Side-chain edits in a minibinder against a Nocardia ESAT-6-like protein

The target was an ESAT-6-like protein from Nocardia.

Target sequence: MVVPEQVRNVGTYIYGLADTLSGALDSAAKDVAELLNGSWTGDYADEFSDGWDEVHDGGRQIFAALTTMAEKLGVTAETFATVDQASADALGIPKLNWS

Starting binder sequence: MSEKEKKLKKEIRIFVKVIDDYFDEHPEIERKVYEHPIIPEKLIKLIKKLEEEAKKEGNKKKLRLLKNIKRNVIIIKSSAKNFMKLVKLLKKLA

Predicted complex (target, then binder):
């Protein structure tokens, strides 16, 4: 079934959001693992690890939901790679960018 | 109302229906998105405290890791907030 172009453009934005957030989460997870793999121990290390685990698990669930929503709007990884910049501009929605 | 505006509103309603159907099937995720931020402020405050400790220790590796983690955590928090604002705006337009 053909999804209307504007609906697919919103889906492309959501897919890109999920992709960017998942990348940021994965990058942070690697750094957290390296931080905790060192000689850092004690109550602050445990408190940080517990707080991070909650964020990591919850983040994965929410970002997977965003990907599922985008797929229901007619966007796949293949189609996202071909149209992602035009879709955000067409809707006037700023692309996810943080520095 | 123009035909372009009518078409856009119809398309926004399709988007809103997809979101609502998903949240109806997954109310625990809806609660996390709208009522419970993904990144608690408590975690960000702890990271900042750990940065200051790493600075005092002169531990450049630990400080670099903490800064990178903080940057990514802040990106996640801000983007999730912006997504929730977008969903609320689209529901008003539908």
């Amino acid at each position: 079934m053909v999804v209307p172009e504007q609906v697919r453009n919103v889906g492309t934005y959501i897919y890109g959001l999920a992709d960017t957030l998942s990348g940021a989460l994965d990058s942070a997870a690697k750094d957290v693992a390296e931080l905790l793999n060192g000689s850092w121990t004690g109550d602050y290390a445990d408190e940080f690890s517990d707080g991070w685990d909650e964020v990591h698990d919850g983040g994965r669930q929410i970002f997977a939901a965003l990907t599922t929503m985008a797929e229901k709007l007619g966007v796949t990884a293949e189609t996202f790679a071909t149209v992602d910049q035009a879709s955000a501009d067409a809707l006037g929605i700023p692309k996810l960018n943080w520095s | 109302m123009s035909e372009k505006e009518k078409k856009l509103k119809k398309e926004i309603r399709i988007f809103v229906k997809v979101i609502d159907d998903y949240f109806d099937e997954h109310p625990e995720i809806e609660r996390k998105v709208y009522e419970h931020p993904i990144i608690p402020e408590k975690l960000i405050k702890l990271i900042k405290k750990l940065e200051e400790e790493a600075k005092k220790e002169g531990n450049k590796k630990k400080l670099r890791l903490l800064k990178n983690i903080k940057r990514n955590v802040i990106i996640i928090k801000s983007s999730a907030k912006n997504f929730m604002k977008l969903v609320k705006l689209l529901k008003k337009l539908a």

All structures and changes in binding described here were predicted by computation, and none was measured.

The first variant combined L50M and I69M, and its predicted grip on the target loosened. In the starting binder, Leu50 of helix 2 lay against target Trp40 and Phe48, while Ile69 of helix 3 met target Asp31, Val32 and Phe48. The variant could not be placed reliably. Longer, more flexible methionines may have fitted less well, but neither edit could be blamed alone. The starting binder remained the parent sequence.

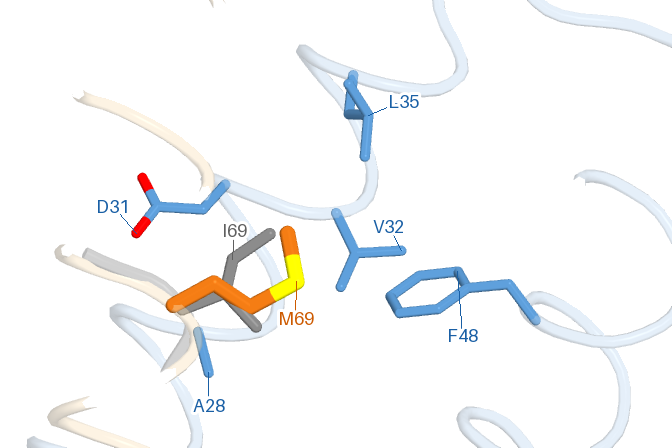
The I69M edit near target Asp31, Val32 and Phe48, with the old side chain in gray, the new one in orange and target residues in blue. Dashes in these pictures mark polar contacts in a single prediction; the description keeps to bonds found in a majority of the models.

The I74V variant was predicted to bind about as tightly as the parent sequence. Neither isoleucine nor valine at this helix 3 position kept a steady hold on the target, so removing a methyl group probably mattered little. Binder Ile76 gained contact with target Leu21, but the edit was not retained.

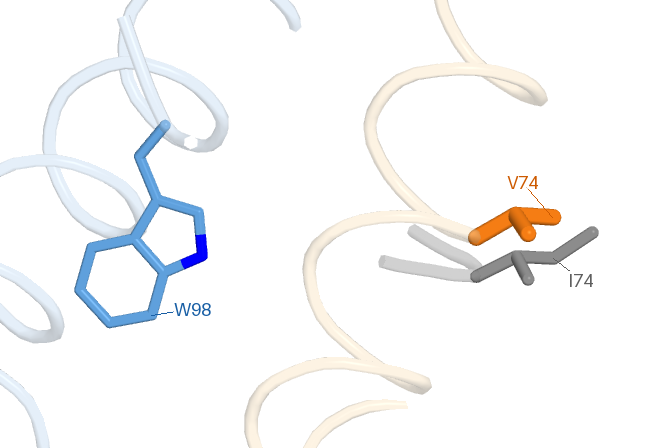
The I74V edit, shown with target Trp98.

For I47S, the computed verdict was a greatly improved binder. Ile47 of binder helix 2 had rested against target Phe48, whereas the small, polar serine only grazed it. The binder shifted, bringing its Ile75 onto target Ala24 and its Ile76 onto target Leu21 and Val55, while giving up contacts with target Gln6, Ile14 and Leu73. The bulky isoleucine may have prevented the helices from settling, even though its own contact looked favorable. This variant became the parent sequence.

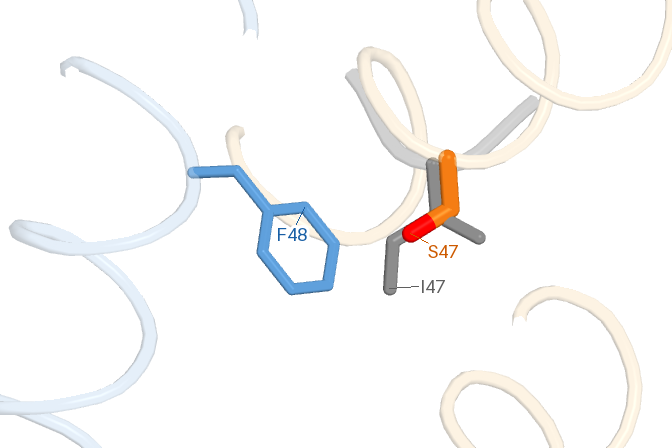
The I47S edit, shown with target Phe48.

With F83P, the modelled grip loosened sharply. Phe83 of binder helix 3 had lain against target Leu66 and Met69. Proline reached target Leu17 and Leu66 but not Met69, and binder Asn82 and Leu90 lost their respective contacts with target Leu17 and Val10. Proline offers less hydrophobic surface and cannot donate a backbone hydrogen bond, so both the packing and the helix probably suffered. Phe83 stayed in the binder.

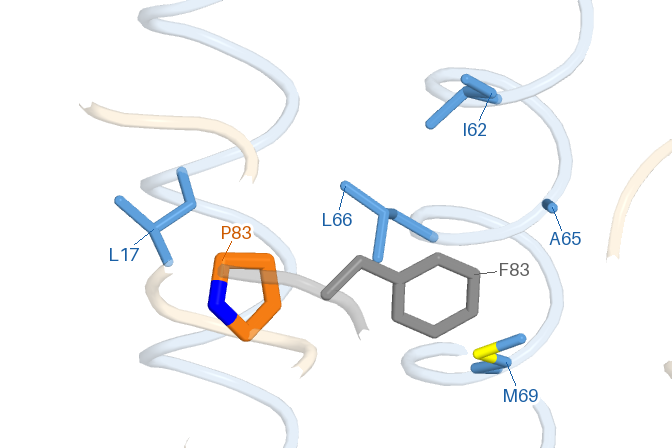
The F83P edit near target Leu17, Leu66 and Met69.

The N72Y variant was predicted to bind far less tightly than the parent sequence. Asn72 of binder helix 3 had fitted against target Ala24 and Ala28 and formed a hydrogen bond with target Ser27. No dependable arrangement emerged for tyrosine. Alanines allow a neighboring helix to approach closely, which suggested that there was too little room for an aromatic ring. The edit was discarded.

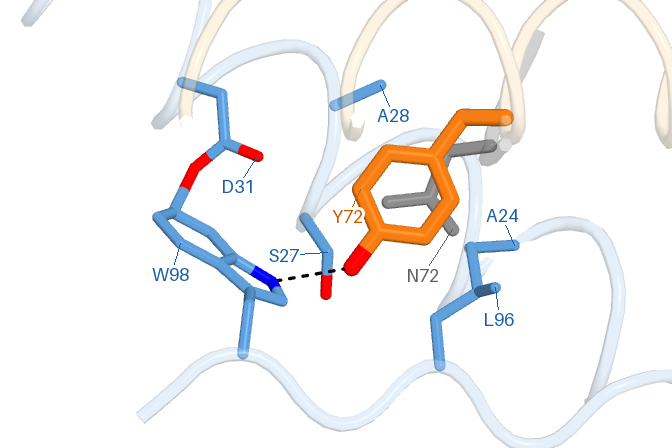
The N72Y edit near target Ala24, Ser27 and Ala28.

For K32Q with K62T, the computed verdict was a severely impaired binder. In binder helix 2, Gln32 formed a hydrogen bond to target Gln61 in place of the lysine's packing, and in helix 3, Thr62 still touched target Leu35. The binder shifted, however: its Leu50 gained target Leu35, its Leu50 and Ile69 both left target Phe48, and its Glu53 left target Tyr44. Poorer coverage of those aromatic residues may explain the loss, though the edits were not separated. Neither was kept.

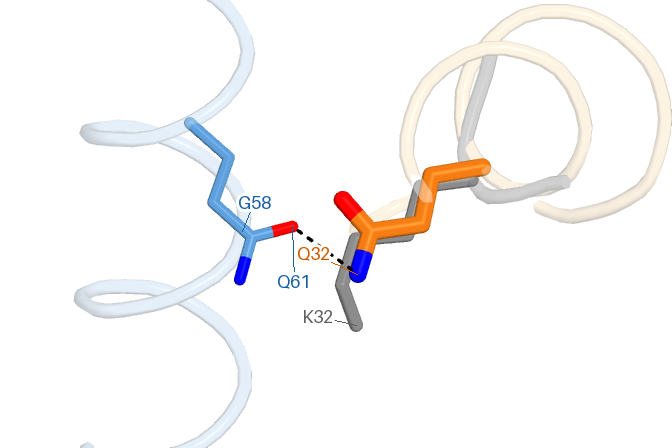
The K32Q edit near target Gly58 and Gln61.

The predicted grip of the K42Q variant neither tightened nor loosened appreciably. Lys42 of binder helix 2 had only brushed target Glu47, and glutamine made no lasting contact, so the positive charge apparently contributed little. Binder Val18 gained target Leu73 while binder Val33 lost target Ile62. The parent sequence was unchanged.

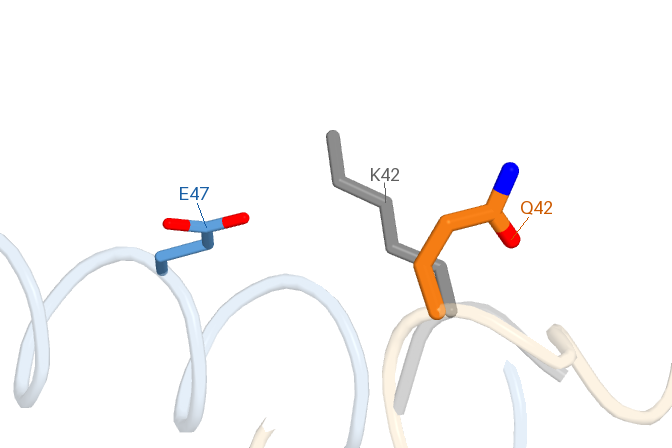
The K42Q edit, shown with target Glu47.

The variant carrying L50M and N72I was expected to bind much less tightly than the parent sequence. Binder Leu50 had contacted target Trp40, Tyr44 and Phe48, and binder Asn72 had met target Ala24, Ser27 and Ala28. The new complex was too uncertain for contacts to be assigned. Branched isoleucine might have crowded the site, as proposed for tyrosine, but L50M had also appeared in an earlier unfavorable pair. Both edits were dropped.

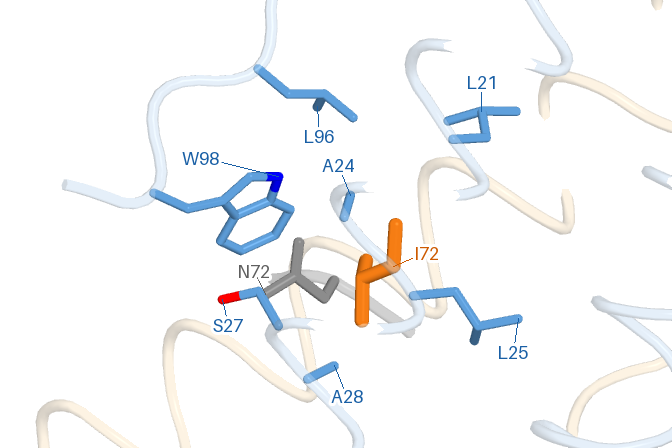
The N72I edit near target Ala24, Ser27 and Ala28.

For K10E with K32P, the computed verdict was a roughly equivalent binder. Position 10 of binder helix 1 had no stable target contact with either charge. Proline at binder position 32 gave up the lysine's contact with target Gln61, and binder Glu53 parted from target Tyr44. Neither contact seemed essential, and the parent sequence stood.

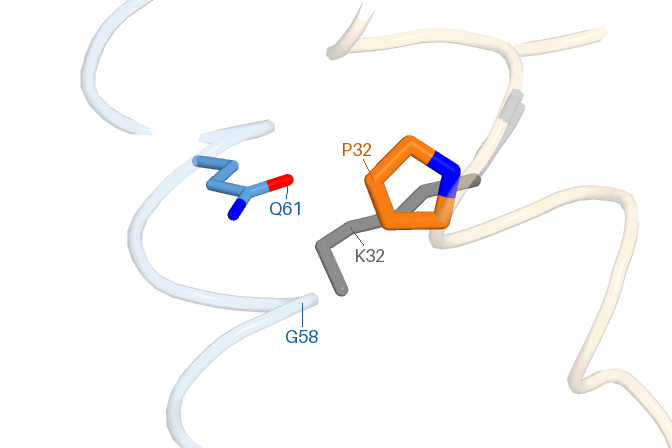
The K32P edit near target Gly58 and Gln61.

With P40I, the predicted grip tightened. Pro40 of binder helix 2 had scarcely reached target Val55, whereas isoleucine packed against it. Binder His36 gained a hydrogen bond to that valine's backbone, and binder Val18 and Lys32 picked up target Leu73 and Ile62, respectively. Binder Ile76 left target Val55, and binder Leu90 left target Val10. The larger aliphatic side chain probably covered Val55 better, and removing proline may also have eased the helix. The edit joined I47S in the parent sequence.

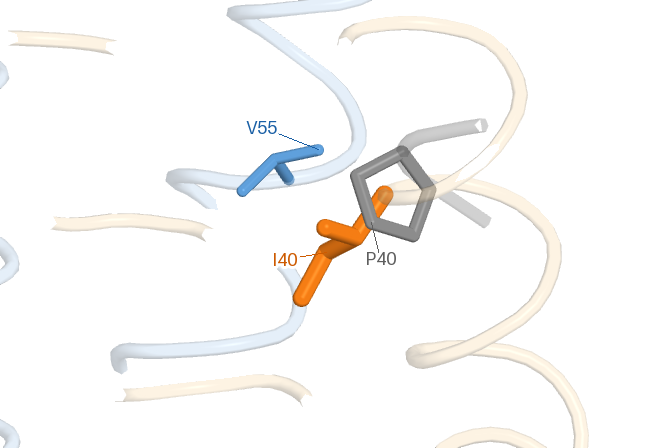
The P40I edit, shown with target Val55.

The K7T variant was modelled as binding about as tightly as the parent sequence. Neither the long, charged lysine nor the short, neutral threonine at this helix 1 position engaged the target consistently, which probably explained the indifference. The edit was not adopted.

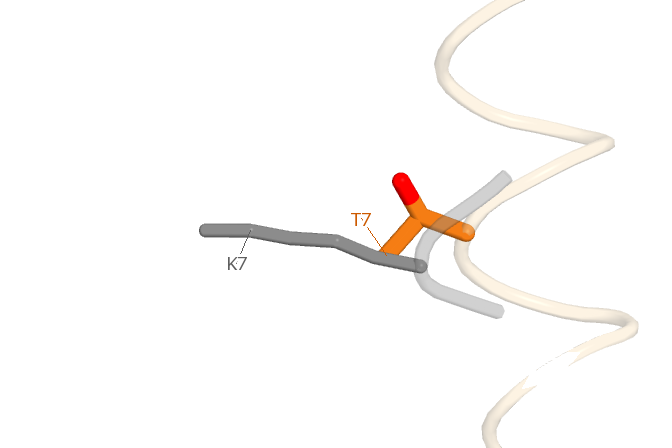
The K7T edit, with the old binder laid onto the new pose and no target residue near enough to draw.

For E11V, the prediction was an essentially equivalent binder. Glu11 of binder helix 1 had leaned on target Val7. Valine kept that contact and added target Gln6, while binder Leu86 lost target Tyr13. A more hydrophobic side chain seemed to offer no net advantage here, and the glutamate stayed.

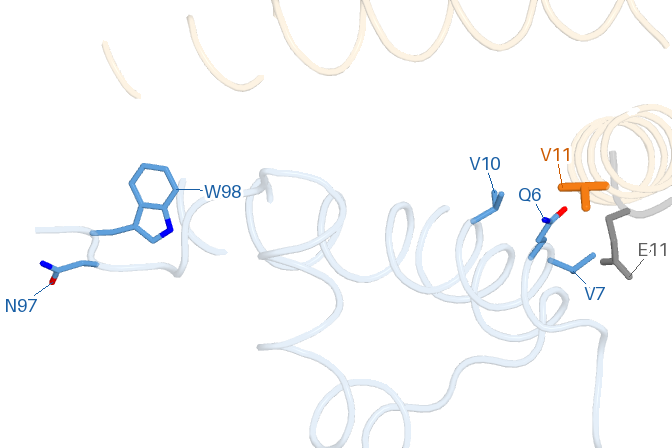
The E11V edit near target Gln6, Val7 and Val10.

The computed grip of the I29P variant loosened. Both isoleucine and proline at this helix 2 position touched target Gln61, but binder Val18 lost target Met69 and Leu73, and binder Leu43 lost target Val55. A new salt bridge from binder Lys32 to target Glu54 and a contact from binder Ile76 to target Trp52 apparently did not compensate. Proline may have altered how the helices lay together. The edit was rejected.

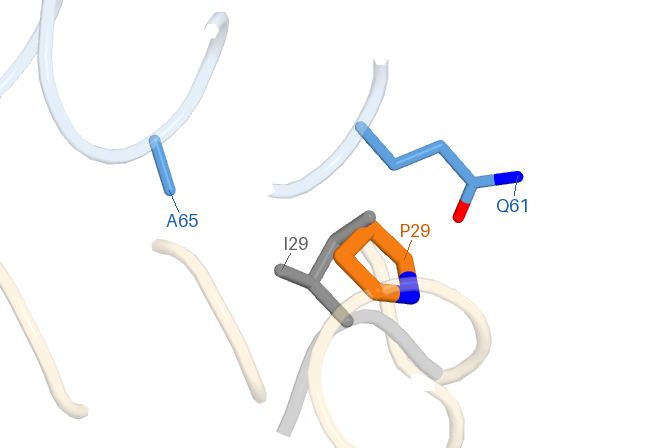
The I29P edit near target Gln61 and Ala65.

The H36V variant was predicted to bind more tightly than the parent sequence. His36 of binder helix 2 had formed hydrogen bonds to the backbone of target Val55 and Gly59 and lain against target Val55, Gly58 and Ile62. Valine kept the packing without those bonds. Binder Ile39 and Leu50 gained target Gly51 and Ala45, respectively, and binder Ser79 formed a hydrogen bond to the backbone of target Leu17, although some packing on target Phe48 and Trp52 disappeared. A compact nonpolar residue probably suited this surface because it costs less to remove from water than histidine does. H36V was carried forward.

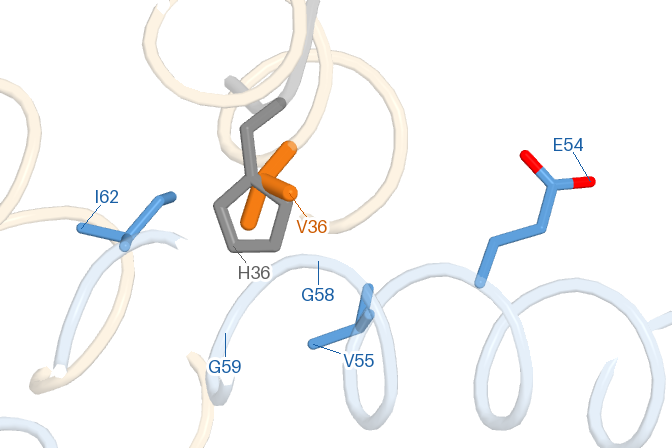
The H36V edit near target Val55, Gly58, Gly59 and Ile62.

For K61A with I69V, the computed verdict was a comparable binder. In binder helix 3, Ala61 gave up the lysine's salt bridge to target Glu34, while the shorter Val69 kept target Asp31, Val32 and Phe48 but missed Leu35. Binder Ser79 lost its hydrogen bond, and binder Phe83 lost target Ile14. Salt bridges exposed to water often contribute little, but the contacts did not explain why all these losses were tolerated. Neither edit was retained.

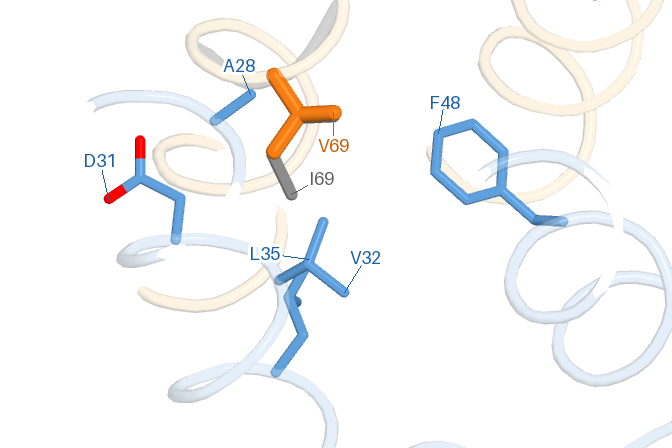
The I69V edit near target Asp31, Val32, Leu35 and Phe48.

With F15Y, the modelled grip stayed much the same. Either aromatic ring at this helix 1 position rested on target Val10 and Leu73, and the added hydroxyl found no hydrogen-bonding partner on the target. Binder Lys32 and Ile69 lost target Gln61 and Leu35, respectively, without evident cost. The parent sequence was unchanged.

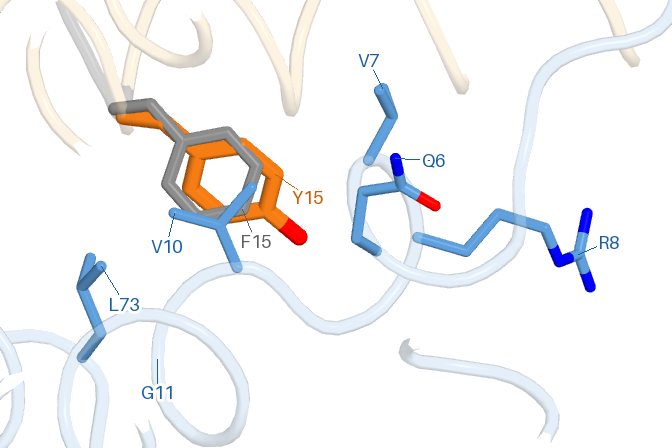
The F15Y edit near target Val7, Val10 and Leu73.

The variant combining F15I and L50G was predicted to bind more tightly than the parent sequence. Binder Ile15 kept the phenylalanine's contacts with target Val10 and Leu73 and added Val7. Binder Leu50 had covered target Trp40, Tyr44, Ala45 and Phe48, whereas glycine only skimmed Trp40. Hydrogen bonds appeared from binder Glu53 to target Trp40 and from binder Glu11 to the backbone of target Gln6. Binder Leu43 regained target Trp52, while binder Lys32 and Lys62 left target Gln61 and Leu35, respectively. Isoleucine may have matched its aliphatic neighbors, and glycine may have made room near the aromatic ones, but neither edit was tested alone. Both were kept.

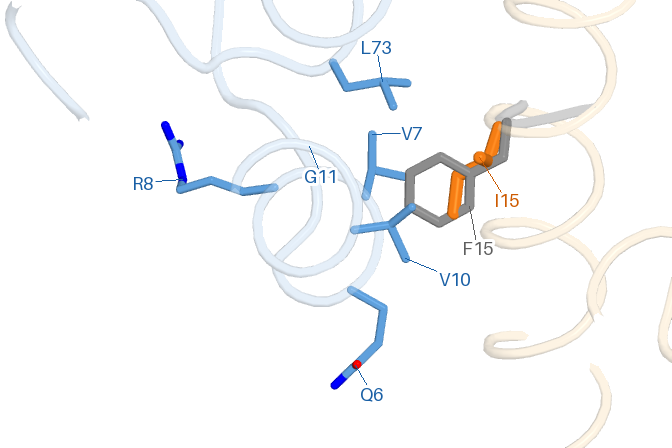
The F15I edit near target Val7, Val10 and Leu73.

The best design overall thus carried F15I, H36V, P40I, I47S and L50G. It was predicted to bind far better than the starting binder, and its interface was modelled with confidence.

Final binder sequence: MSEKEKKLKKEIRIIVKVIDDYFDEHPEIERKVYEVPIIIEKLIKLSKKGEEEAKKEGNKKKLRLLKNIKRNVIIIKSSAKNFMKLVKLLKKLA

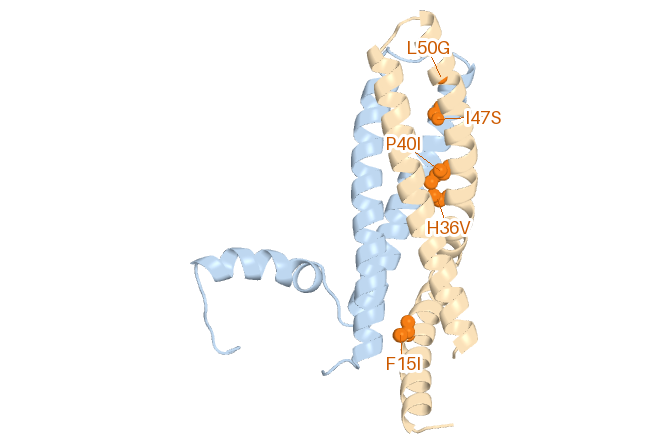
The whole final complex, with the target in pale blue, the binder in pale orange and side chains that differ from the start as orange spheres.

Taken together, the predictions favored a broad, mostly hydrophobic face spread over three binder helices. In helix 1, Ile15, Val18 and Tyr22 covered the target patch around Val7, Val10, Met69 and Leu73. In helix 2, aliphatic Val36, Ile39, Ile40 and Leu43 surrounded target Val55. In helix 3, branched Ile69 met target Val32 and Phe48, compact Asn72 faced target Ala24 and Ala28, and aromatic Phe83 lay against target Ile14, Leu66 and Met69.

Near target Trp40 and Phe48, the predictions favored less bulk, with serine at binder position 47 and, at least alongside F15I, glycine at 50. They were largely indifferent to the charge changes tried at binder positions 7, 10, 11, 42 and 61. They disfavored proline at binder positions 29, 40 and 83, tyrosine at 72, the pairing of K32Q with K62T, and L50M combined with either I69M or N72I.